# Side-chain swaps in a minibinder against the kinase BtrW

The target was the serine/threonine-protein kinase BtrW from Planctomycetota, and the sequence used may be only one domain of the protein.

Target sequence: MMWSEQAPISLRIFSLPAQLPVVRAAVEKTCELLGFDDQTTGQVVLSVDEALTNIIKHAYKSACDRPIEIELSVLETEALPALRISLRDYGCWVDPSLIRSRDLHDIRPGGLGVHIMKNCMDSVDYRQADGGGTLLTMTKNLPVQAREA

The starting design was a minibinder of 64 residues.

Starting sequence: GISPELFRVLKFYHKTLRPTFKNILIEFGIEPTPELIRELTRNQLFEMFEFDGEEEIDEFMASV

The predicted pose of the binder on its target:
């Protein structure tokens, strides 16, 4: 498998819930081709779905006509090889450090999404993007078999 | 009812969410009882997908 940061798979969708199954299928197939088992595939797909839902509901306030840009690539350099998934929106930035995570009584819909992603993925990083919006980057380490290719 | 495609996705996520919530509860210092894990999983699925009311999600949860 010879994906790289210079040749990512890029998807551009609108914030329309009917388009999410297409992204889900692309991520699921990517995980299959990279040799992830069913459990790890489930973690990655769930994390992407959580991220997309958060963008639609919070960054875009459920508007269905806003862009979401997704990139899939494999990091193969000095770091441990990993699937990298980035999601870019152009909505309002919400600092994830402001989400209270110590008390389940204060958790609202979408409030557990960051915890889910951090539990499922090897890294989760939110940054304010130049030109507005948010860039979310997640990684999941490749299975040992894929690393030997 | 729930379409076969949606049912497959719900089962897929249900399988992943349960151990995920167990880990989250441990991180919060909360006892990860099966009842609480089931409740958090149900609520998460209800938020992620559009159901025709709570009977539909409860029917799914009874099936798993």

The site on the target was mostly helical. One stretch, from T41 to H58, presented nonpolar V45 and L46 followed by polar D49, E50, N54 and K57, with R24 and E28 nearby. Another supplied L112, H115, I116 and N119, next to L104 and the loop residues P109 and G110. The binder met this surface mainly with its first two helices.

Every structure and binding outcome described here was predicted by computation, and none was measured. Each design carried one swap and was compared with the current lead, which at first was the starting design.

## L25I

The interaction between the target and the L25I variant was predicted to suffer badly. L25, in the binder's first helix, had only grazed target L104, yet with isoleucine the binder could not be placed reliably. So light a contact did not explain the result. Isoleucine branches next to the backbone and may have fitted poorly in the helix.

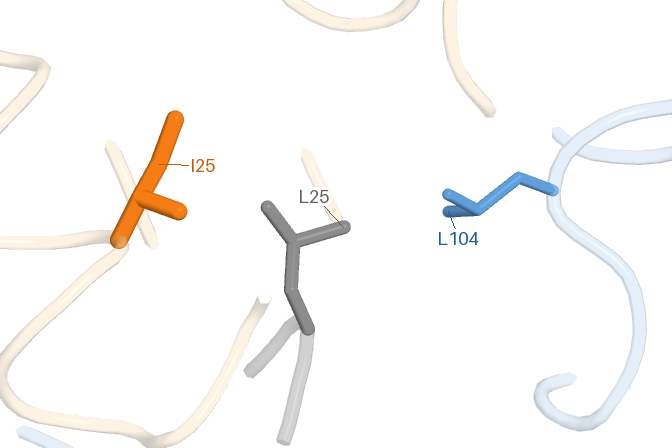
L25I near target L104, with the variant laid onto the earlier design's pose, the old side chain in gray, the new one in orange and the target in blue. The close-ups each come from a single predicted structure, whose polar contacts are dashed; only those that persist from model to model count as bonds in the text.

## L25A

The L25A variant kept about the predicted binding strength of the current lead and was not carried forward. Alanine made no lasting contact with the target, so leucine's light touch on L104 appeared dispensable. This suggested that isoleucine's problem had been its shape.

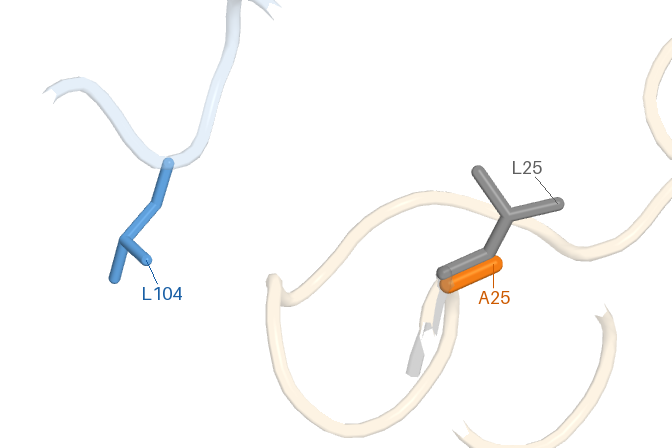
L25A, with target L104.

## Q44R

With Q44R, the model showed essentially no change in binding, and the lead stood. Q44, in the binder's second helix, had hydrogen-bonded to target E50 and rested against I116. Arginine made a salt bridge with E50 and kept the I116 contact, while binder E47 lost touch with target P109. The charge pairing may have added little over a neutral hydrogen bond, since charged groups are costly to pull out of water.

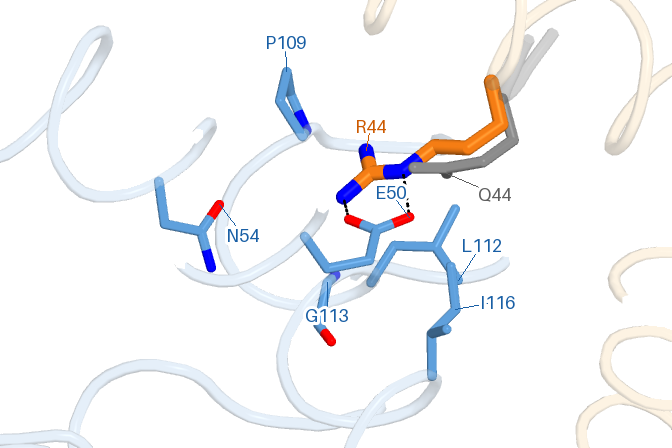
Q44R among target residues including E50, P109 and I116.

## Y13F

The predicted interaction between the target and the Y13F variant deteriorated sharply. Y13, in the first helix, had lain against target V45, L46 and D49 and hydrogen-bonded to R24 and D49. Phenylalanine left the binding pose uncertain. Because the swap removed only the hydroxyl, the likely reading was that this spot needed a polar tip as well as a ring.

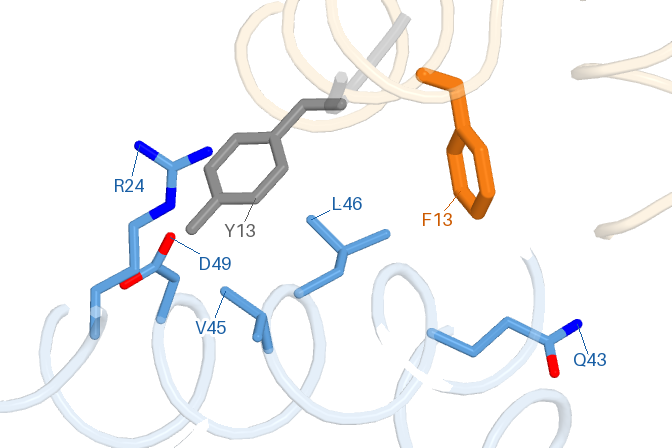
Y13F, with target R24, V45, L46 and D49.

## T16N

T16N lost a great deal of predicted strength against the current lead. T16 had nestled against target G42, Q43 and L46 from the first helix, and no dependable complex emerged with asparagine. Glycine lets a partner come close to the target backbone, which probably suited compact threonine and its methyl group better than a longer, more polar amide.

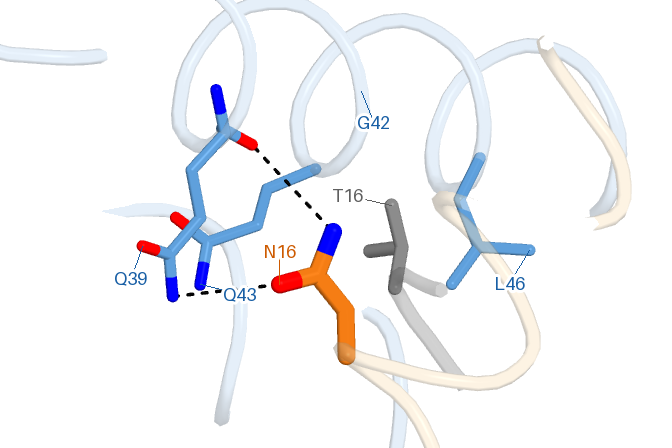
T16N, with target G42, Q43 and L46.

## L17S

Giving the binder L17S brought a large loss of modelled binding. L17, the next residue along the helix, had covered part of target L46. The serine variant had no well-defined position on the target. A small hydroxyl side chain presumably could not replace the hydrophobic contact between the leucines.

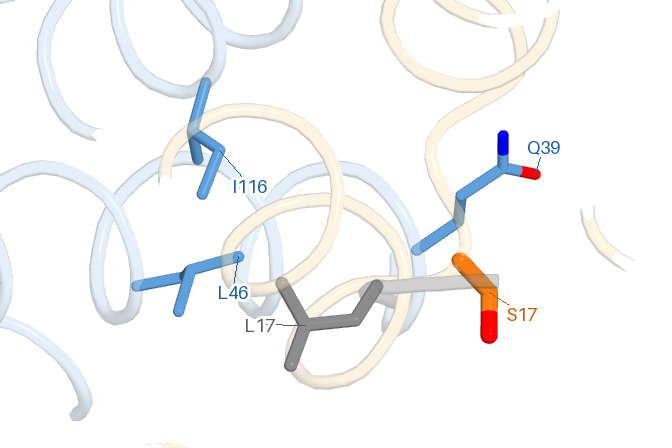
L17S laid onto the earlier design's pose, with target Q39, L46 and I116.

## I30L

The interaction between the target and the I30L variant was expected to suffer severely. I30, in the loop after the first helix, had leaned on target L104, and with leucine the pose became unreliable. The two side chains match in size and are both hydrophobic, so the contacts offered no clear explanation. Isoleucine's branching may have helped shape the loop.

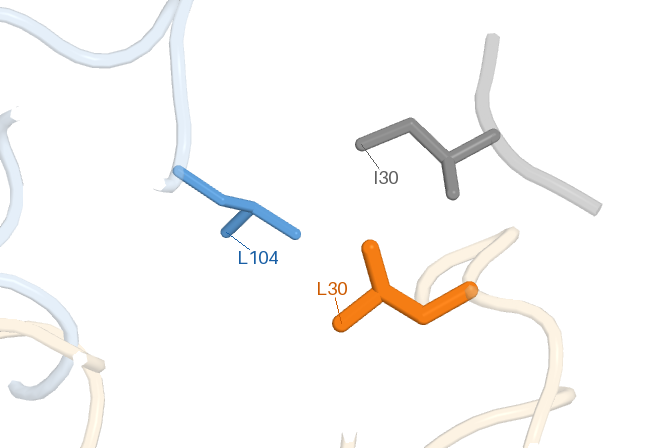
I30L laid onto the earlier design's pose, with target L104.

## F28R

The F28R variant lost predicted strength against the current lead. F28, at the end of the first helix, had sat against target L104, I107 and H115. Arginine traded those contacts for a hydrogen bond to H115, and binder E47 gained one to the backbone of target G110. The polar gains apparently did not repay the loss of nonpolar cover on this patch.

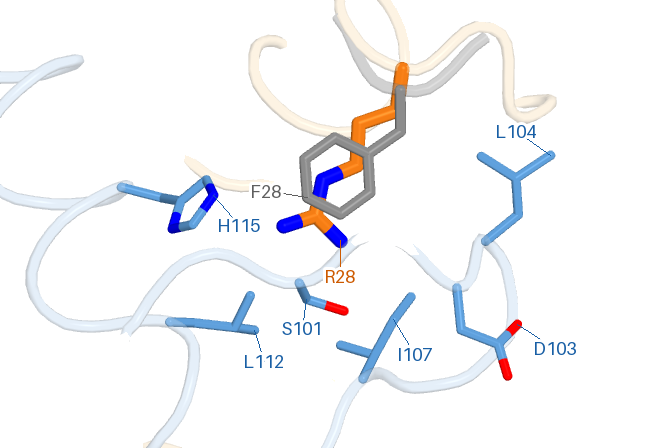
F28R among target residues including L104, I107 and H115.

## F21Q

Were the binder to take on F21Q, the predicted result would be much weaker binding. F21, midway along the first helix, had pressed against target L112 and I116. With glutamine, the model could not settle on a complex. These aliphatic target residues offer an amide no side-chain hydrogen bonds, which probably made it a poor substitute for the ring.

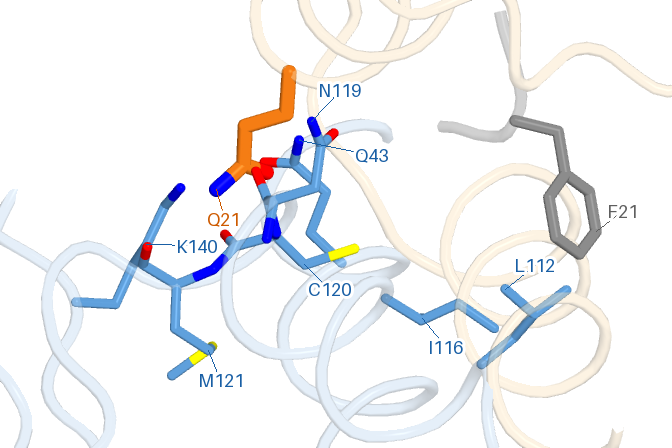
F21Q laid onto the earlier design's pose, with target residues including L112 and I116.

## F21R

The modelled interaction between the target and the F21R variant also suffered heavily. Arginine had length to offer in place of the ring on L112 and I116, but again no trustworthy pose resulted. Together, the swaps at this position pointed to a need for hydrophobic bulk. The starting design remained the lead.

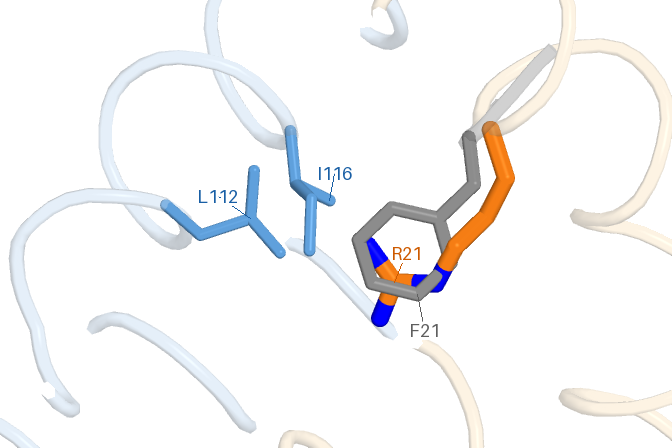
F21R, with target L112 and I116.

## E47Y

The E47Y variant gained predicted strength over the current lead and replaced it. E47, in the second helix, had touched target P109 and made a backbone hydrogen bond to K57. Tyrosine kept that bond, settled against T53, K57 and G110, and added hydrogen bonds to N54 and H58. A broad ring with a polar tip seemed well suited to this partly polar surface, and removing a negative charge near target E50 may also have helped. All later designs carried Y47.

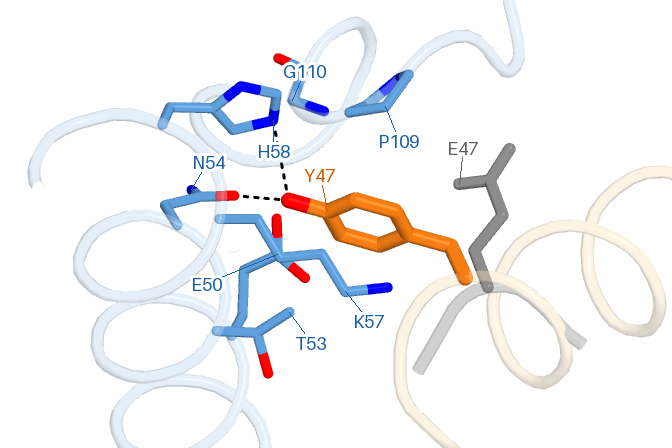
E47Y, with target T53, N54, K57, H58, P109 and G110.

## Q44N

Adding Q44N left modelled binding about where it was, so glutamine stayed. The shorter asparagine still hydrogen-bonded to target E50 but no longer reached I116. Glutamine, arginine and asparagine had all engaged E50 with similar outcomes, suggesting that a hydrogen-bond donor sufficed here and that length and charge mattered little.

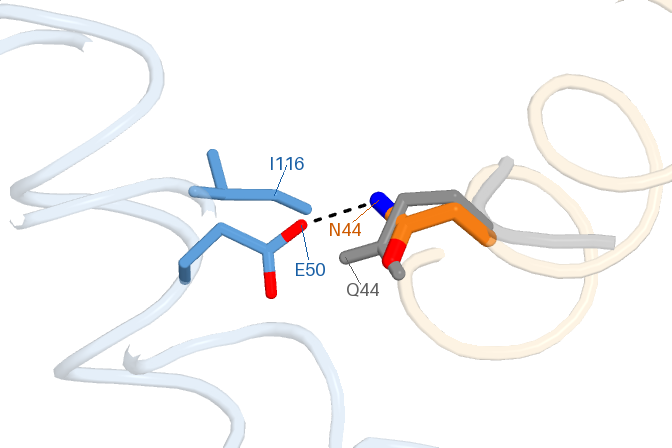
Q44N, with target E50 and I116.

## L25Q

The interaction between the target and the L25Q variant was predicted to weaken greatly. Leucine's faint contact with target L104 gave way to a complex with no dependable arrangement. Since alanine had been tolerated, losing that contact was an unlikely cause. The position may have accepted leucine or a small nonpolar residue while disfavoring both a polar amide and branching near the backbone, perhaps because of the binder's own fold.

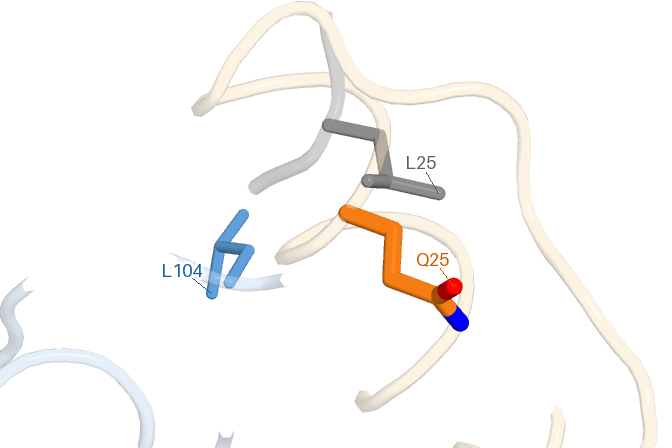
L25Q, with target L104.

## E27T

E27T lost strength against the current lead in the prediction. In that lead, E27 near the end of the first helix hydrogen-bonded to target N119. Threonine, probably too short to reach, made no persistent target contact. Elsewhere, binder F12 gained a contact with target V45 and binder R8 lost its salt bridge with target E28, so the effect was not purely local.

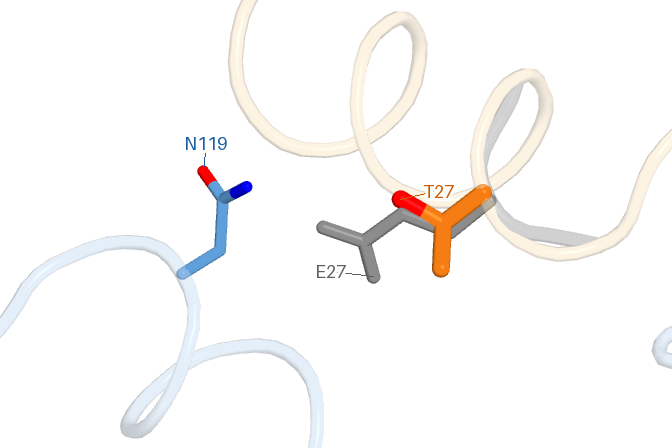
E27T, with target N119.

## F12Q

With F12Q, the computed result was an improvement in binding, and this design became the current lead. F12, in the first helix, had rested on target T41 and G42. Glutamine touched only G42, while binder L17 picked up target I116. The smaller footprint at position 12 did not itself explain the gain. Removing the bulky ring may have let the helix seat better farther along. Q12 was carried forward with Y47.

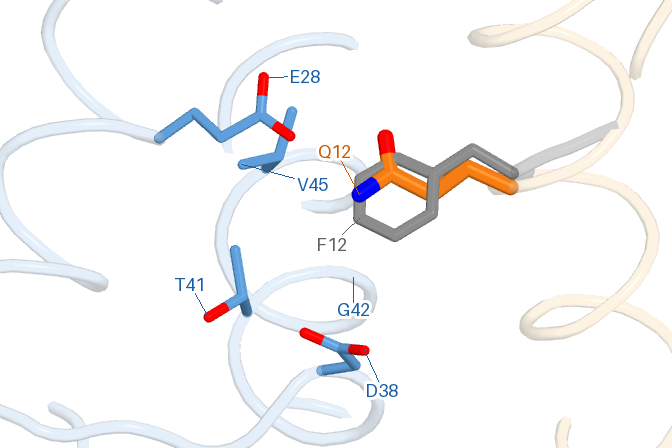
F12Q among target residues including T41, G42 and V45.

## V9E

The predicted interaction between the target and the V9E variant suffered greatly. V9, early in the first helix, had only brushed target R24, and glutamate formed a salt bridge with it. However, binder R8 lost its salt bridge with target E28, Q12 left G42, and L17 left I116. The new charge pair may have drawn the helix out of position, costing more than it supplied.

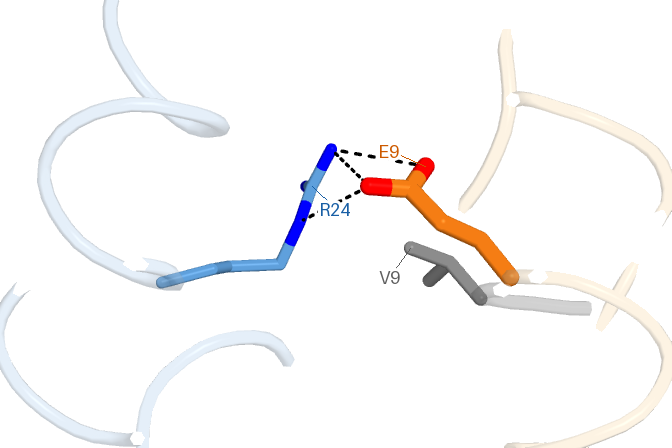
V9E, with target R24.

## F28M

The F28M variant roughly matched the current lead in predicted strength and was not adopted. In that lead, F28 contacted target S101, L104, L112 and H115. Methionine lay against I107 instead, and binder E27 lost its hydrogen bond to target N119. Set beside the arginine result, this suggested that nonpolar character mattered more here than an aromatic ring.

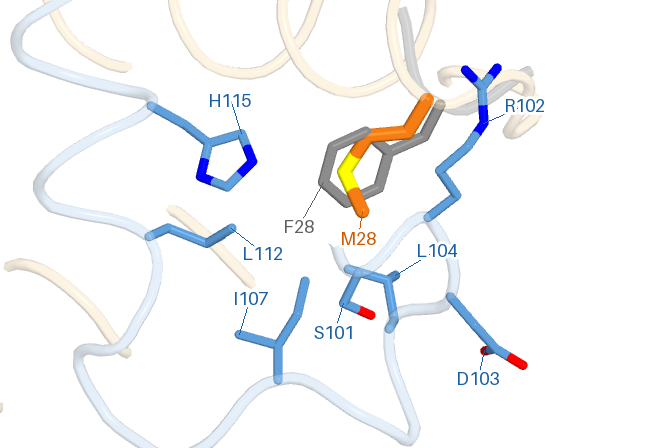
F28M among target residues including S101, L104, I107, L112 and H115.

## E27A

Taking on E27A reduced modelled binding, and the lead was kept. Alanine gave up the hydrogen bond to target N119 without forming any stable contact, and binder F28 slipped off target L112. Both shorter replacements for E27 had now fared worse, consistent with a useful role for its reach. The hydrogen bond was probably not the whole story, since F28M had lost it without a clear penalty.

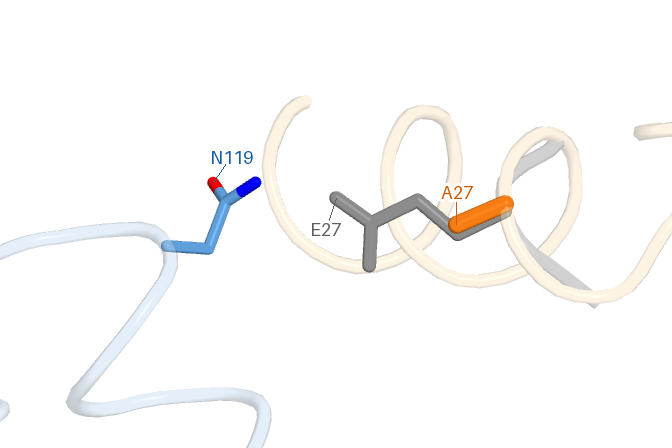
E27A, with target N119.

## The final design

The best design overall was F12Q/E47Y. It was predicted to bind far better than the starting design, and its interface was modelled with confidence.

Final sequence: GISPELFRVLKQYHKTLRPTFKNILIEFGIEPTPELIRELTRNQLFYMFEFDGEEEIDEFMASV

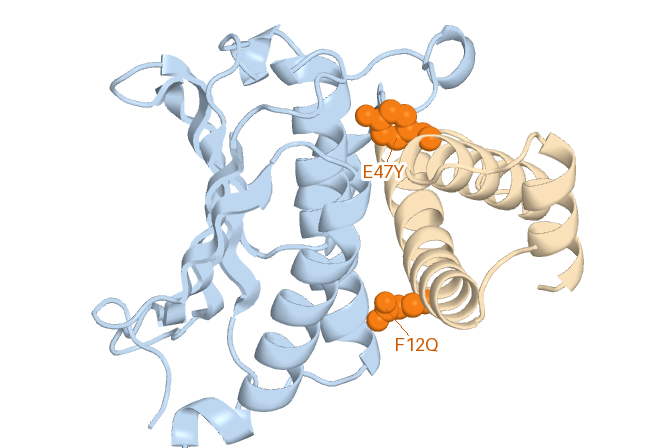
The whole final complex, with the target in pale blue, the binder in pale orange and the side chains changed by F12Q/E47Y as orange spheres.

## What the predictions favor for BtrW

The predictions favored a hydrophobic face on the binder's first helix, with L17 on target L46 and I116, bulky F21 on L112 and I116, and compact T16 close to G42. Binder T20, I24 and M48 also contributed contacts but were not varied. Around target L104 and I107, phenylalanine or methionine served at binder position 28, and isoleucine was preferred to leucine at 30.

At the more polar parts of the site, the models favored tyrosines: binder Y13 hydrogen-bonding to target D49, and Y47 to N54 and H58. Binder position 44 accepted each donor tried opposite target E50. Glutamate was preferred to shorter residues at 27, facing target N119, and glutamine to phenylalanine at 12. Both swaps that broke the salt bridge between binder R8 and target E28 weakened predicted binding, although neither isolated its role.

The predictions argued against polar replacements at binder positions 17, 21 and 28, asparagine at 16, removal of the Y13 hydroxyl, and isoleucine or glutamine at 25. They gave no reason to add salt bridges for their own sake, since the one from position 44 brought no predicted gain and the one from position 9 came with a large loss.